The target is a two-component system response regulator of an unclassified family, possibly just one domain of it.

Target sequence: MPEAKKILMVDDDAEDRMLMQDMFTEIGVPDVACYADSGETALHYLEDLPDDKLPSVILLDLNMPRLNGTQVLKILKQNEKLKDITVIIYSTSVNNIEKEQSLKLGAHSYVIKPSSYNGCIEKAKYFNSLCREGEEKN

Starting nanobody, numbered sequentially along the chain: QVQLQESGGGLVQPGGSLRLSCAASGTDSIPLWMGWYRQAPGKERELVASIILENSLYYAESVEGRFTISRDNVKNTLYLQMNSLKPEDTAMYYCRDFNTRSWGQGTQVTVSS

Folding the sequences together gives this model.
Amino acid sequence: MPEAKKILMVDDDAEDRMLMQDMFTEIGVPDVACYADSGETALHYLEDLPDDKLPSVILLDLNMPRLNGTQVLKILKQNEKLKDITVIIYSTSVNNIEKEQSLKLGAHSYVIKPSSYNGCIEKAKYFNSLCREGEEKN
Amino acid sequence: QVQLQESGGGLVQPGGSLRLSCAASGTDSIPLWMGWYRQAPGKERELVASIILENSLYYAESVEGRFTISRDNVKNTLYLQMNSLKPEDTAMYYCRDFNTRSWGQGTQVTVSS
Repeated sequence: MPEAKKILMVDDDAEDRMLMQDMFTEIGVPDVACYADSGETALHYLEDLPDDKLPSVILLDLNMPRLNGTQVLKILKQNEKLKDITVIIYSTSVNNIEKEQSLKLGAHSYVIKPSSYNGCIEKAKYFNSLCREGEEKN
Repeated sequence: QVQLQESGGGLVQPGGSLRLSCAASGTDSIPLWMGWYRQAPGKERELVASIILENSLYYAESVEGRFTISRDNVKNTLYLQMNSLKPEDTAMYYCRDFNTRSWGQGTQVTVSS
């Protein structure tokens, strides 16, 4: 519905987006997130939002065509409007080089996509808790 | 503080072409994300095209296939090549640097027979 979302998930994989929505529904926050299927779409969505309607957390996949997650992260952290949004890399990759690069570019953390139901629930709870911390600080 | 200056607008017949330029000055940083907006009389500004990094491009449906955005990082200049112009393309065209949220002053494009 037409309400500001606390979490934006950026991931070109429809199954991963659907799974995340299912997990947020399961933990009782079905409206907490919105979804973009590309880096380009995500960046324009964020630019069009009023500053006070920006999400407090972005979940960012690394492996996307055209504009990959590392490139999106770099743009977000250089943008005067968007640089203070918490960005979590949410990836299947266990590559320490990619992890180190993401953290140096300003990612808050690097989270490996779980392969189990309980793992997915735990991550959804974690992401939800992070977007609520932003509300308290404001 | 980045300064943006558009040029290349003018009066052109339907089917014609124009090339808009936007010179960026006042900063040494290479702009990562820039775009062109337009505003027709009585309407709101709308995004026409944008470029992210070297070649991640976006076009509004109304201009796709007719307009081409590009940039020259040596000259620090953004371009919009507009082909097959139509009367509905008549507008003030603005350059935007999304990184600094900066606007140019605009250049008028008028498509009239």

Every structure and outcome here is a computed prediction, and none is a laboratory measurement.

## Candidate 1: L53R

The binder's L53, in CDR2, rests against target L67 and Q71. L53R is predicted to make a far worse binder than the starting design, the initial baseline. The variant has no reliably placed complex, so its contacts are unknown. A charged side chain probably suits the nonpolar surface around target L67 poorly.

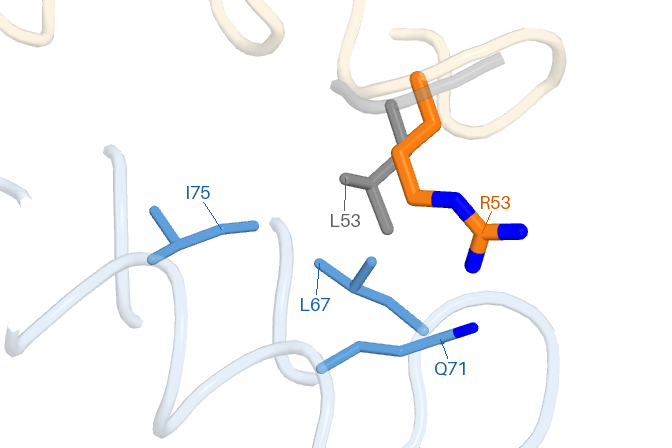
L53R near target L67, Q71 and I75, with the old side chain gray, the new one orange and target residues blue. The close-ups each come from a single predicted structure, whose polar contacts are dashed; some don't hold up in repeat predictions, and the text doesn't count them.

## Candidate 2: S50T

Binder S50, in CDR2, hydrogen-bonds to target H44. The S50T complex is modelled as about as tight as the baseline. Threonine touches H44 without the hydrogen bond, while binder L53 gains target I75 and binder T100 gains target E80. The added packing may offset the lost bond. S50 stays.

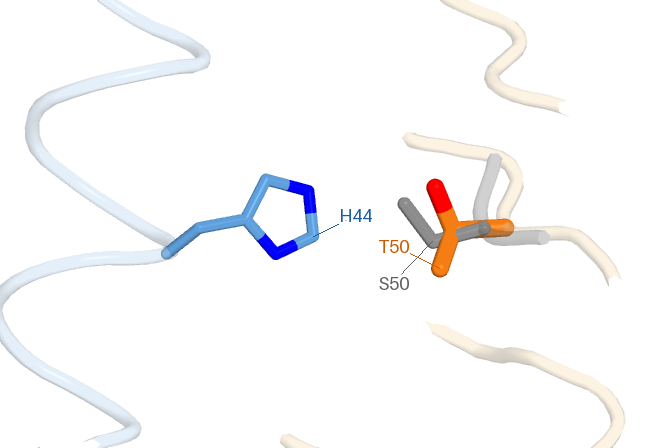
S50T beside target H44.

## Candidate 3: F98I

In CDR3, binder F98 lies against target E47 and makes a backbone hydrogen bond to target N79. With F98I in the binder, predicted affinity rises. Isoleucine keeps the E47 contact and loses the backbone bond, but neighboring N99 now touches target Q78 and N79 and gains a hydrogen bond to N79. A more compact hydrophobic side chain may let the loop settle better. F98I enters the baseline.

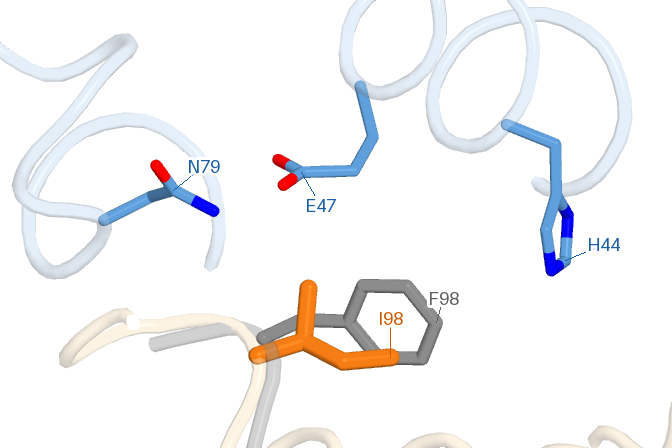
F98I with target H44, E47 and N79.

## Candidate 4: I98T

Binder I98 sits against target E47. The computed effect of I98T on binding is strongly unfavorable. Threonine still touches E47, so the contacts alone do not explain the drop. It is branched like isoleucine but smaller and polar, which suggests that this position needs nonpolar bulk, as both isoleucine and phenylalanine provide. I98 stays.

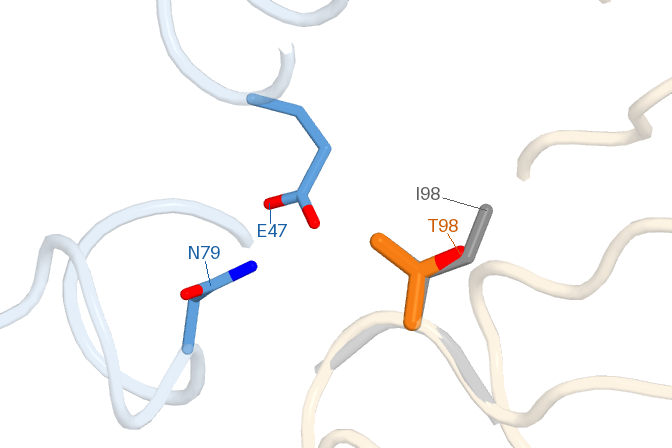
I98T with target E47 and N79.

## Candidate 5: R96E

Binder R96, in CDR3, forms a salt bridge with target E47. Against the target, R96E is expected to give a much poorer binder. How the variant would dock is uncertain. Reversing the charge probably replaces an attraction with repulsion between two carboxylates. The baseline keeps R96.

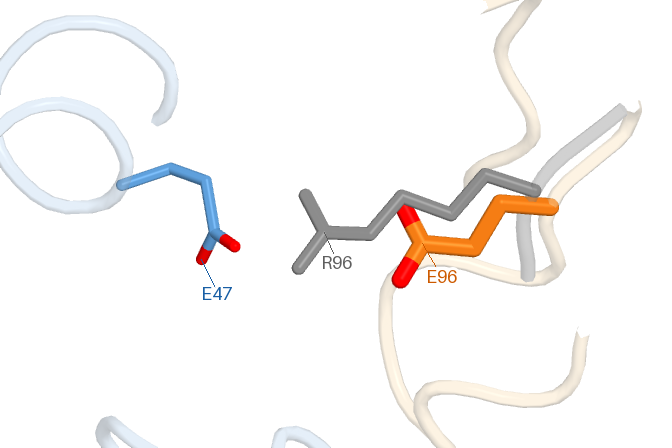
R96E and target E47.

## Candidate 6: N99Y

Binder N99, in CDR3, touches target Q78 and N79, hydrogen-bonds to N79, and pairs its backbone with that of target E80. The N99Y complex is predicted to be much weaker than the baseline. No dependable arrangement of the two chains emerges. Tyrosine is likely too large for this spot and unable to reproduce the short-reach hydrogen bonding of an amide. N99 is retained.

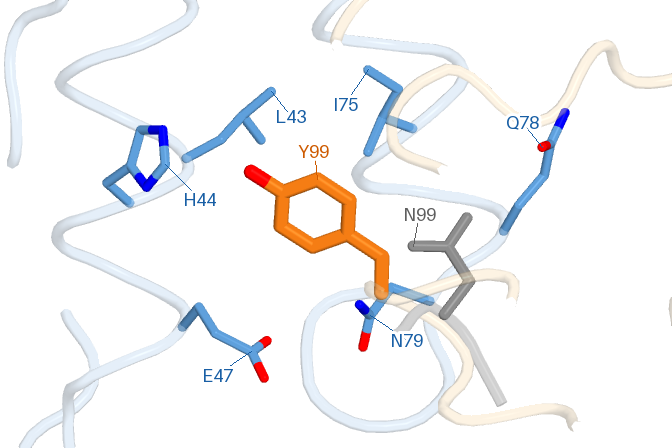
N99Y with target L43, H44, E47, I75, Q78 and N79.

## Candidate 7: S56I

Binder S56, in CDR2, only grazes target E40, R66 and L67. When S56I goes into the binder, modelled affinity increases. Isoleucine makes firm contact with E40 and R66, and binder I52 also gains E40. Both target residues are charged, but their carbon stems offer nonpolar surface that isoleucine can probably cover better than serine. S56I joins F98I in the baseline.

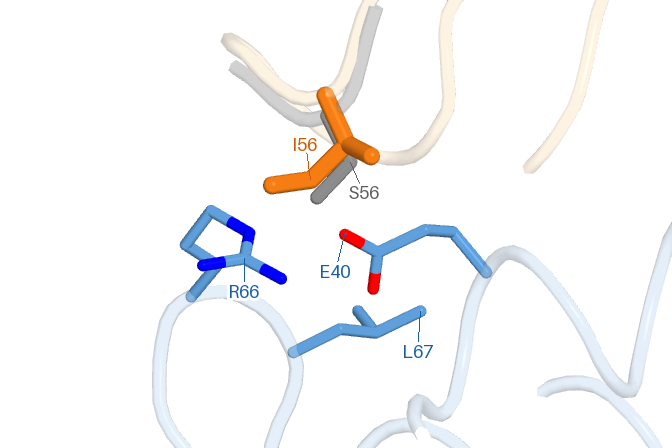
S56I with target E40, R66 and L67.

## Candidate 8: W33T

In CDR1, binder W33 spans L43, H44 and E47 on a target helix. The predicted effect of W33T is a large loss of binding. The variant's position on the target is unresolved. Threonine presumably cannot replace the broad, flat ring that covers those residues. W33 stays.

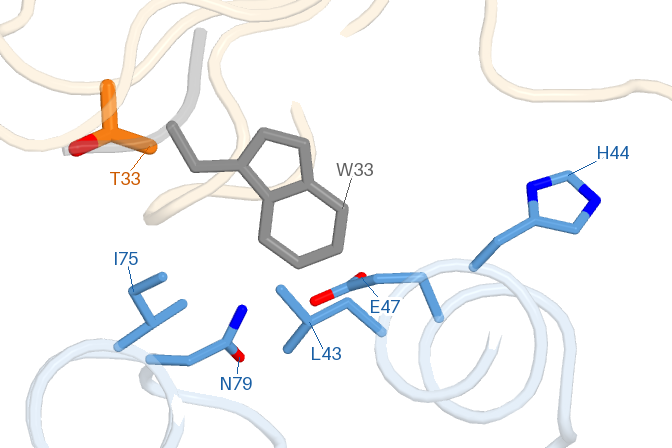
W33T with target L43, H44, E47, I75 and N79.

## Candidate 9: I56L

Binder I56 leans on target E40 and R66. I56L makes for a worse binder in the prediction. Leucine keeps both contacts and adds target L67, so lost contacts are not the explanation. The two side chains are the same size, and isoleucine's branch close to the backbone may fit the surface or steady the loop better. The baseline keeps I56.

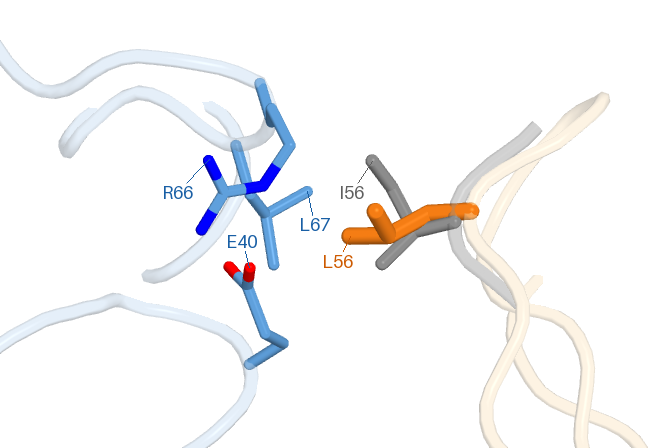
I56L with target E40, R66 and L67.

## Candidate 10: W33K

Binder W33 covers target L43, H44 and E47. The W33K variant is computed to bind far less tightly than the baseline, and it has no trustworthy binding mode. Lysine could in principle pair with E47, but its thin, flexible chain offers little cover for L43 and H44. Together with W33T, this suggests that the site depends on the ring's broad surface. W33 remains.

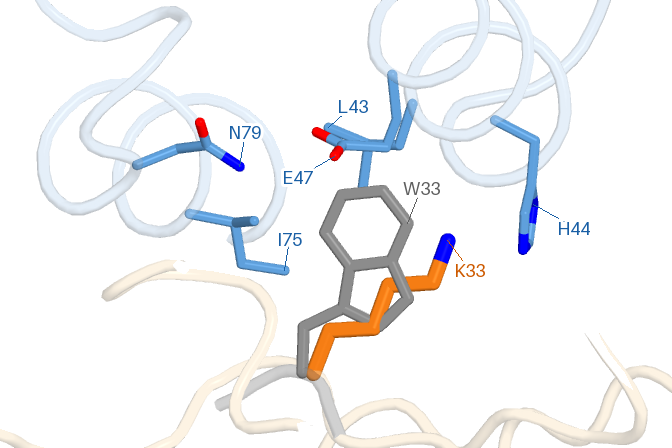
W33K laid onto the earlier design's pose, with target L43, H44, E47, I75 and N79.

## Candidate 11: I30E

Binder I30, in CDR1, has no persistent contact with the target. With I30E in place, expected affinity goes up. Glutamate makes no lasting contact either, but binder L53 gains target I75, and binder N99 gains a hydrogen bond to the backbone of target Q78. The effect appears indirect, perhaps a shift in how the loops sit, and the contacts do not show its cause. I30E is carried into the baseline.

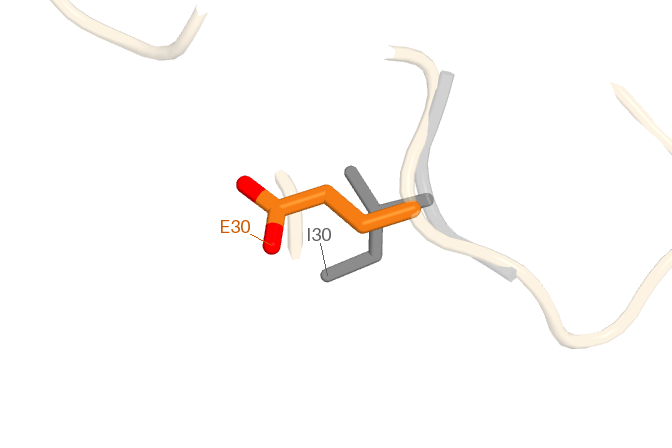
I30E, with no target residue close enough to be drawn.

## Candidate 12: Y58K

Binder Y58, in CDR2, rests on target H44. Y58K is roughly neutral for predicted binding. Lysine also reaches H44, although binder N99 loses its bond to the target Q78 backbone. The carbon chain of lysine seems able to stand in for the ring at this contact. The baseline keeps Y58.

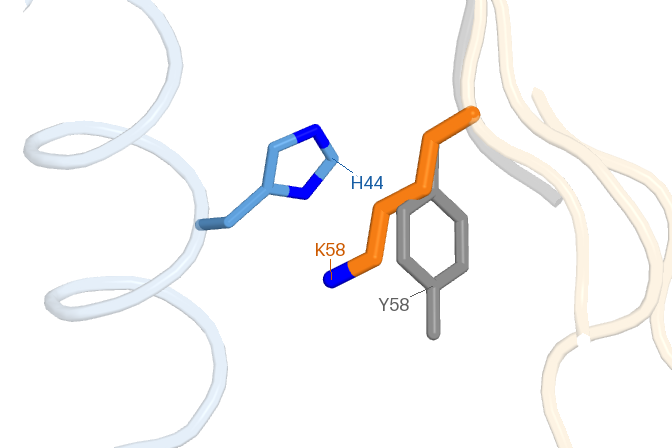
Y58K beside target H44.

## Candidate 13: L53T

Binder L53 now contacts target L67, Q71 and I75. Against the target, L53T is modelled as a far weaker binder. Threonine has no stable contact with the target. Binder I56 gains target L67, but binder L32 loses target Q78, and binder N99 loses its bonds to the backbones of target I75 and Q78.

Threonine is probably too short and polar to hold this patch, and the disturbance reaches the other two binding loops. Taken with L53R, this points to a need for both reach and hydrophobicity. L53 stays.

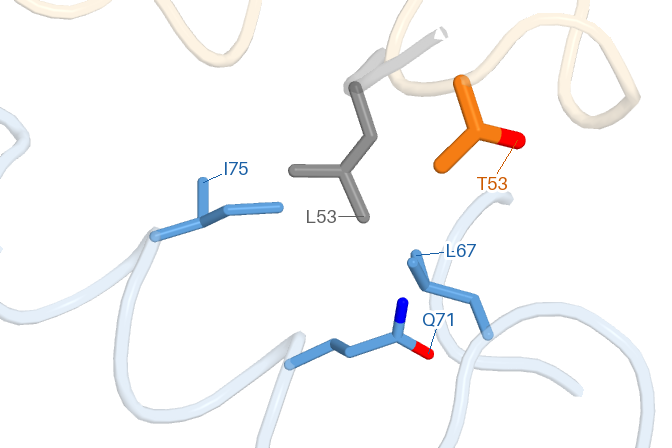
L53T with target L67, Q71 and I75.

## Candidate 14: T100S

Binder T100, in CDR3, just brushes target E80. The T100S complex is predicted to be about as tight as the baseline. Serine's contact with E80 is equally faint, and binder N99 loses its bond to the target Q78 backbone. The threonine methyl group seems to contribute little. T100 is kept.

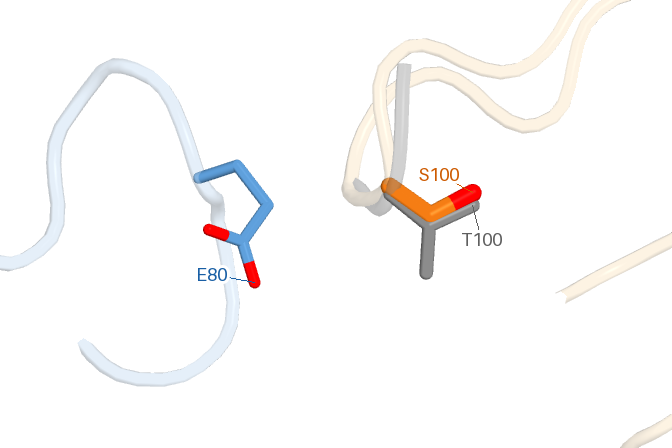
T100S near target E80.

## Candidate 15: I52Y

Binder I52, in CDR2, sits against target E40 and L67. When I52Y is introduced, computed affinity falls sharply. Tyrosine keeps both contacts and adds target L43 and I75, and its surroundings rearrange. Binder W33 trades target H44 for I75, binder framework residue L47 picks up H44, and binder I56 gains target L67. Binder L53 loses L67, and binder N99 loses its bond to the target Q78 backbone.

The larger ring probably wedges in at the expense of well-placed neighbors, so touching more of the target brings no benefit. I52 stays.

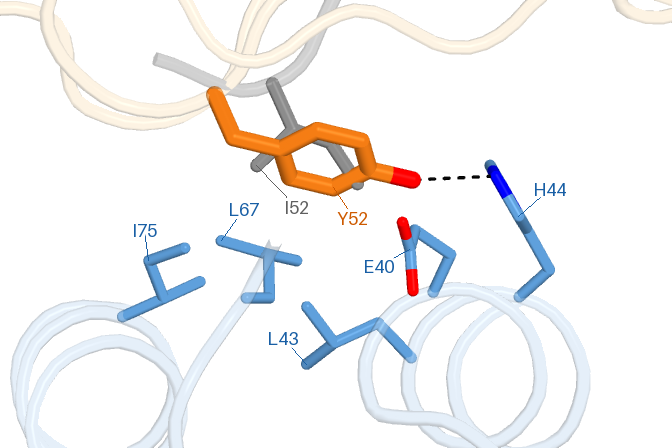
I52Y with target E40, L43, H44, L67 and I75.

## The final design

The best design overall is candidate 11, which carries I30E, S56I and F98I. It is predicted to bind far better than the starting nanobody, and its interface is modelled with confidence.

Final sequence: QVQLQESGGGLVQPGGSLRLSCAASGTDSEPLWMGWYRQAPGKERELVASIILENILYYAESVEGRFTISRDNVKNTLYLQMNSLKPEDTAMYYCRDINTRSWGQGTQVTVSS

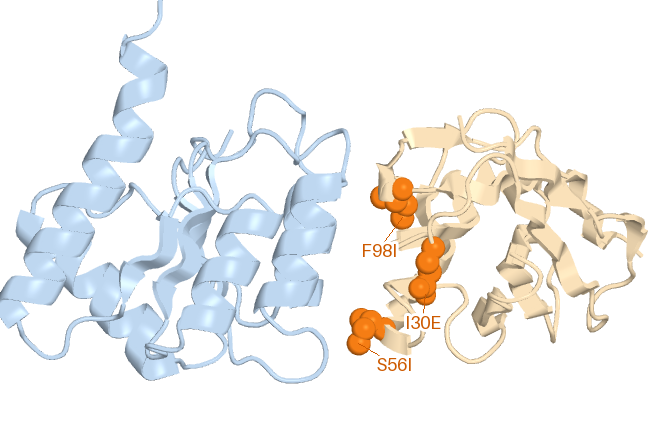
The whole final complex, with the target pale blue, the binder pale orange and the side chains that differ from the start as orange spheres.

## What this target wants

The predictions favor a closely fitted hydrophobic center. Binder W33 lays a broad aromatic ring over target L43, H44 and E47. Binder I52 and L53 cover target L67 with medium-sized aliphatic side chains, and L53 extends to Q71 and I75. Isoleucine is preferred at binder position 56, against target E40 and R66, and at 98, against target E47.

Polar contacts in CDR3 complete the modelled interface. The positive charge of binder R96 pairs with target E47, and the small amide residue N99 hydrogen-bonds to target I75, Q78, N79 and E80, largely through their backbone. Binder R101 forms a salt bridge with target D51, and binder L32 touches target K74, I75 and Q78, though neither position was varied. Glutamate is favored over isoleucine at binder position 30, apparently indirectly, while positions 50, 58 and 100 tolerate the substitutions tried.

In the binder, the predictions argue against small polar or charged replacements at 33 and 53, threonine at 98, negative charge at 96, and bulky rings at 52 and 99. They also warn against judging a side chain by how much of the target it touches, since leucine at 56 and tyrosine at 52 both reach more residues yet lower predicted affinity.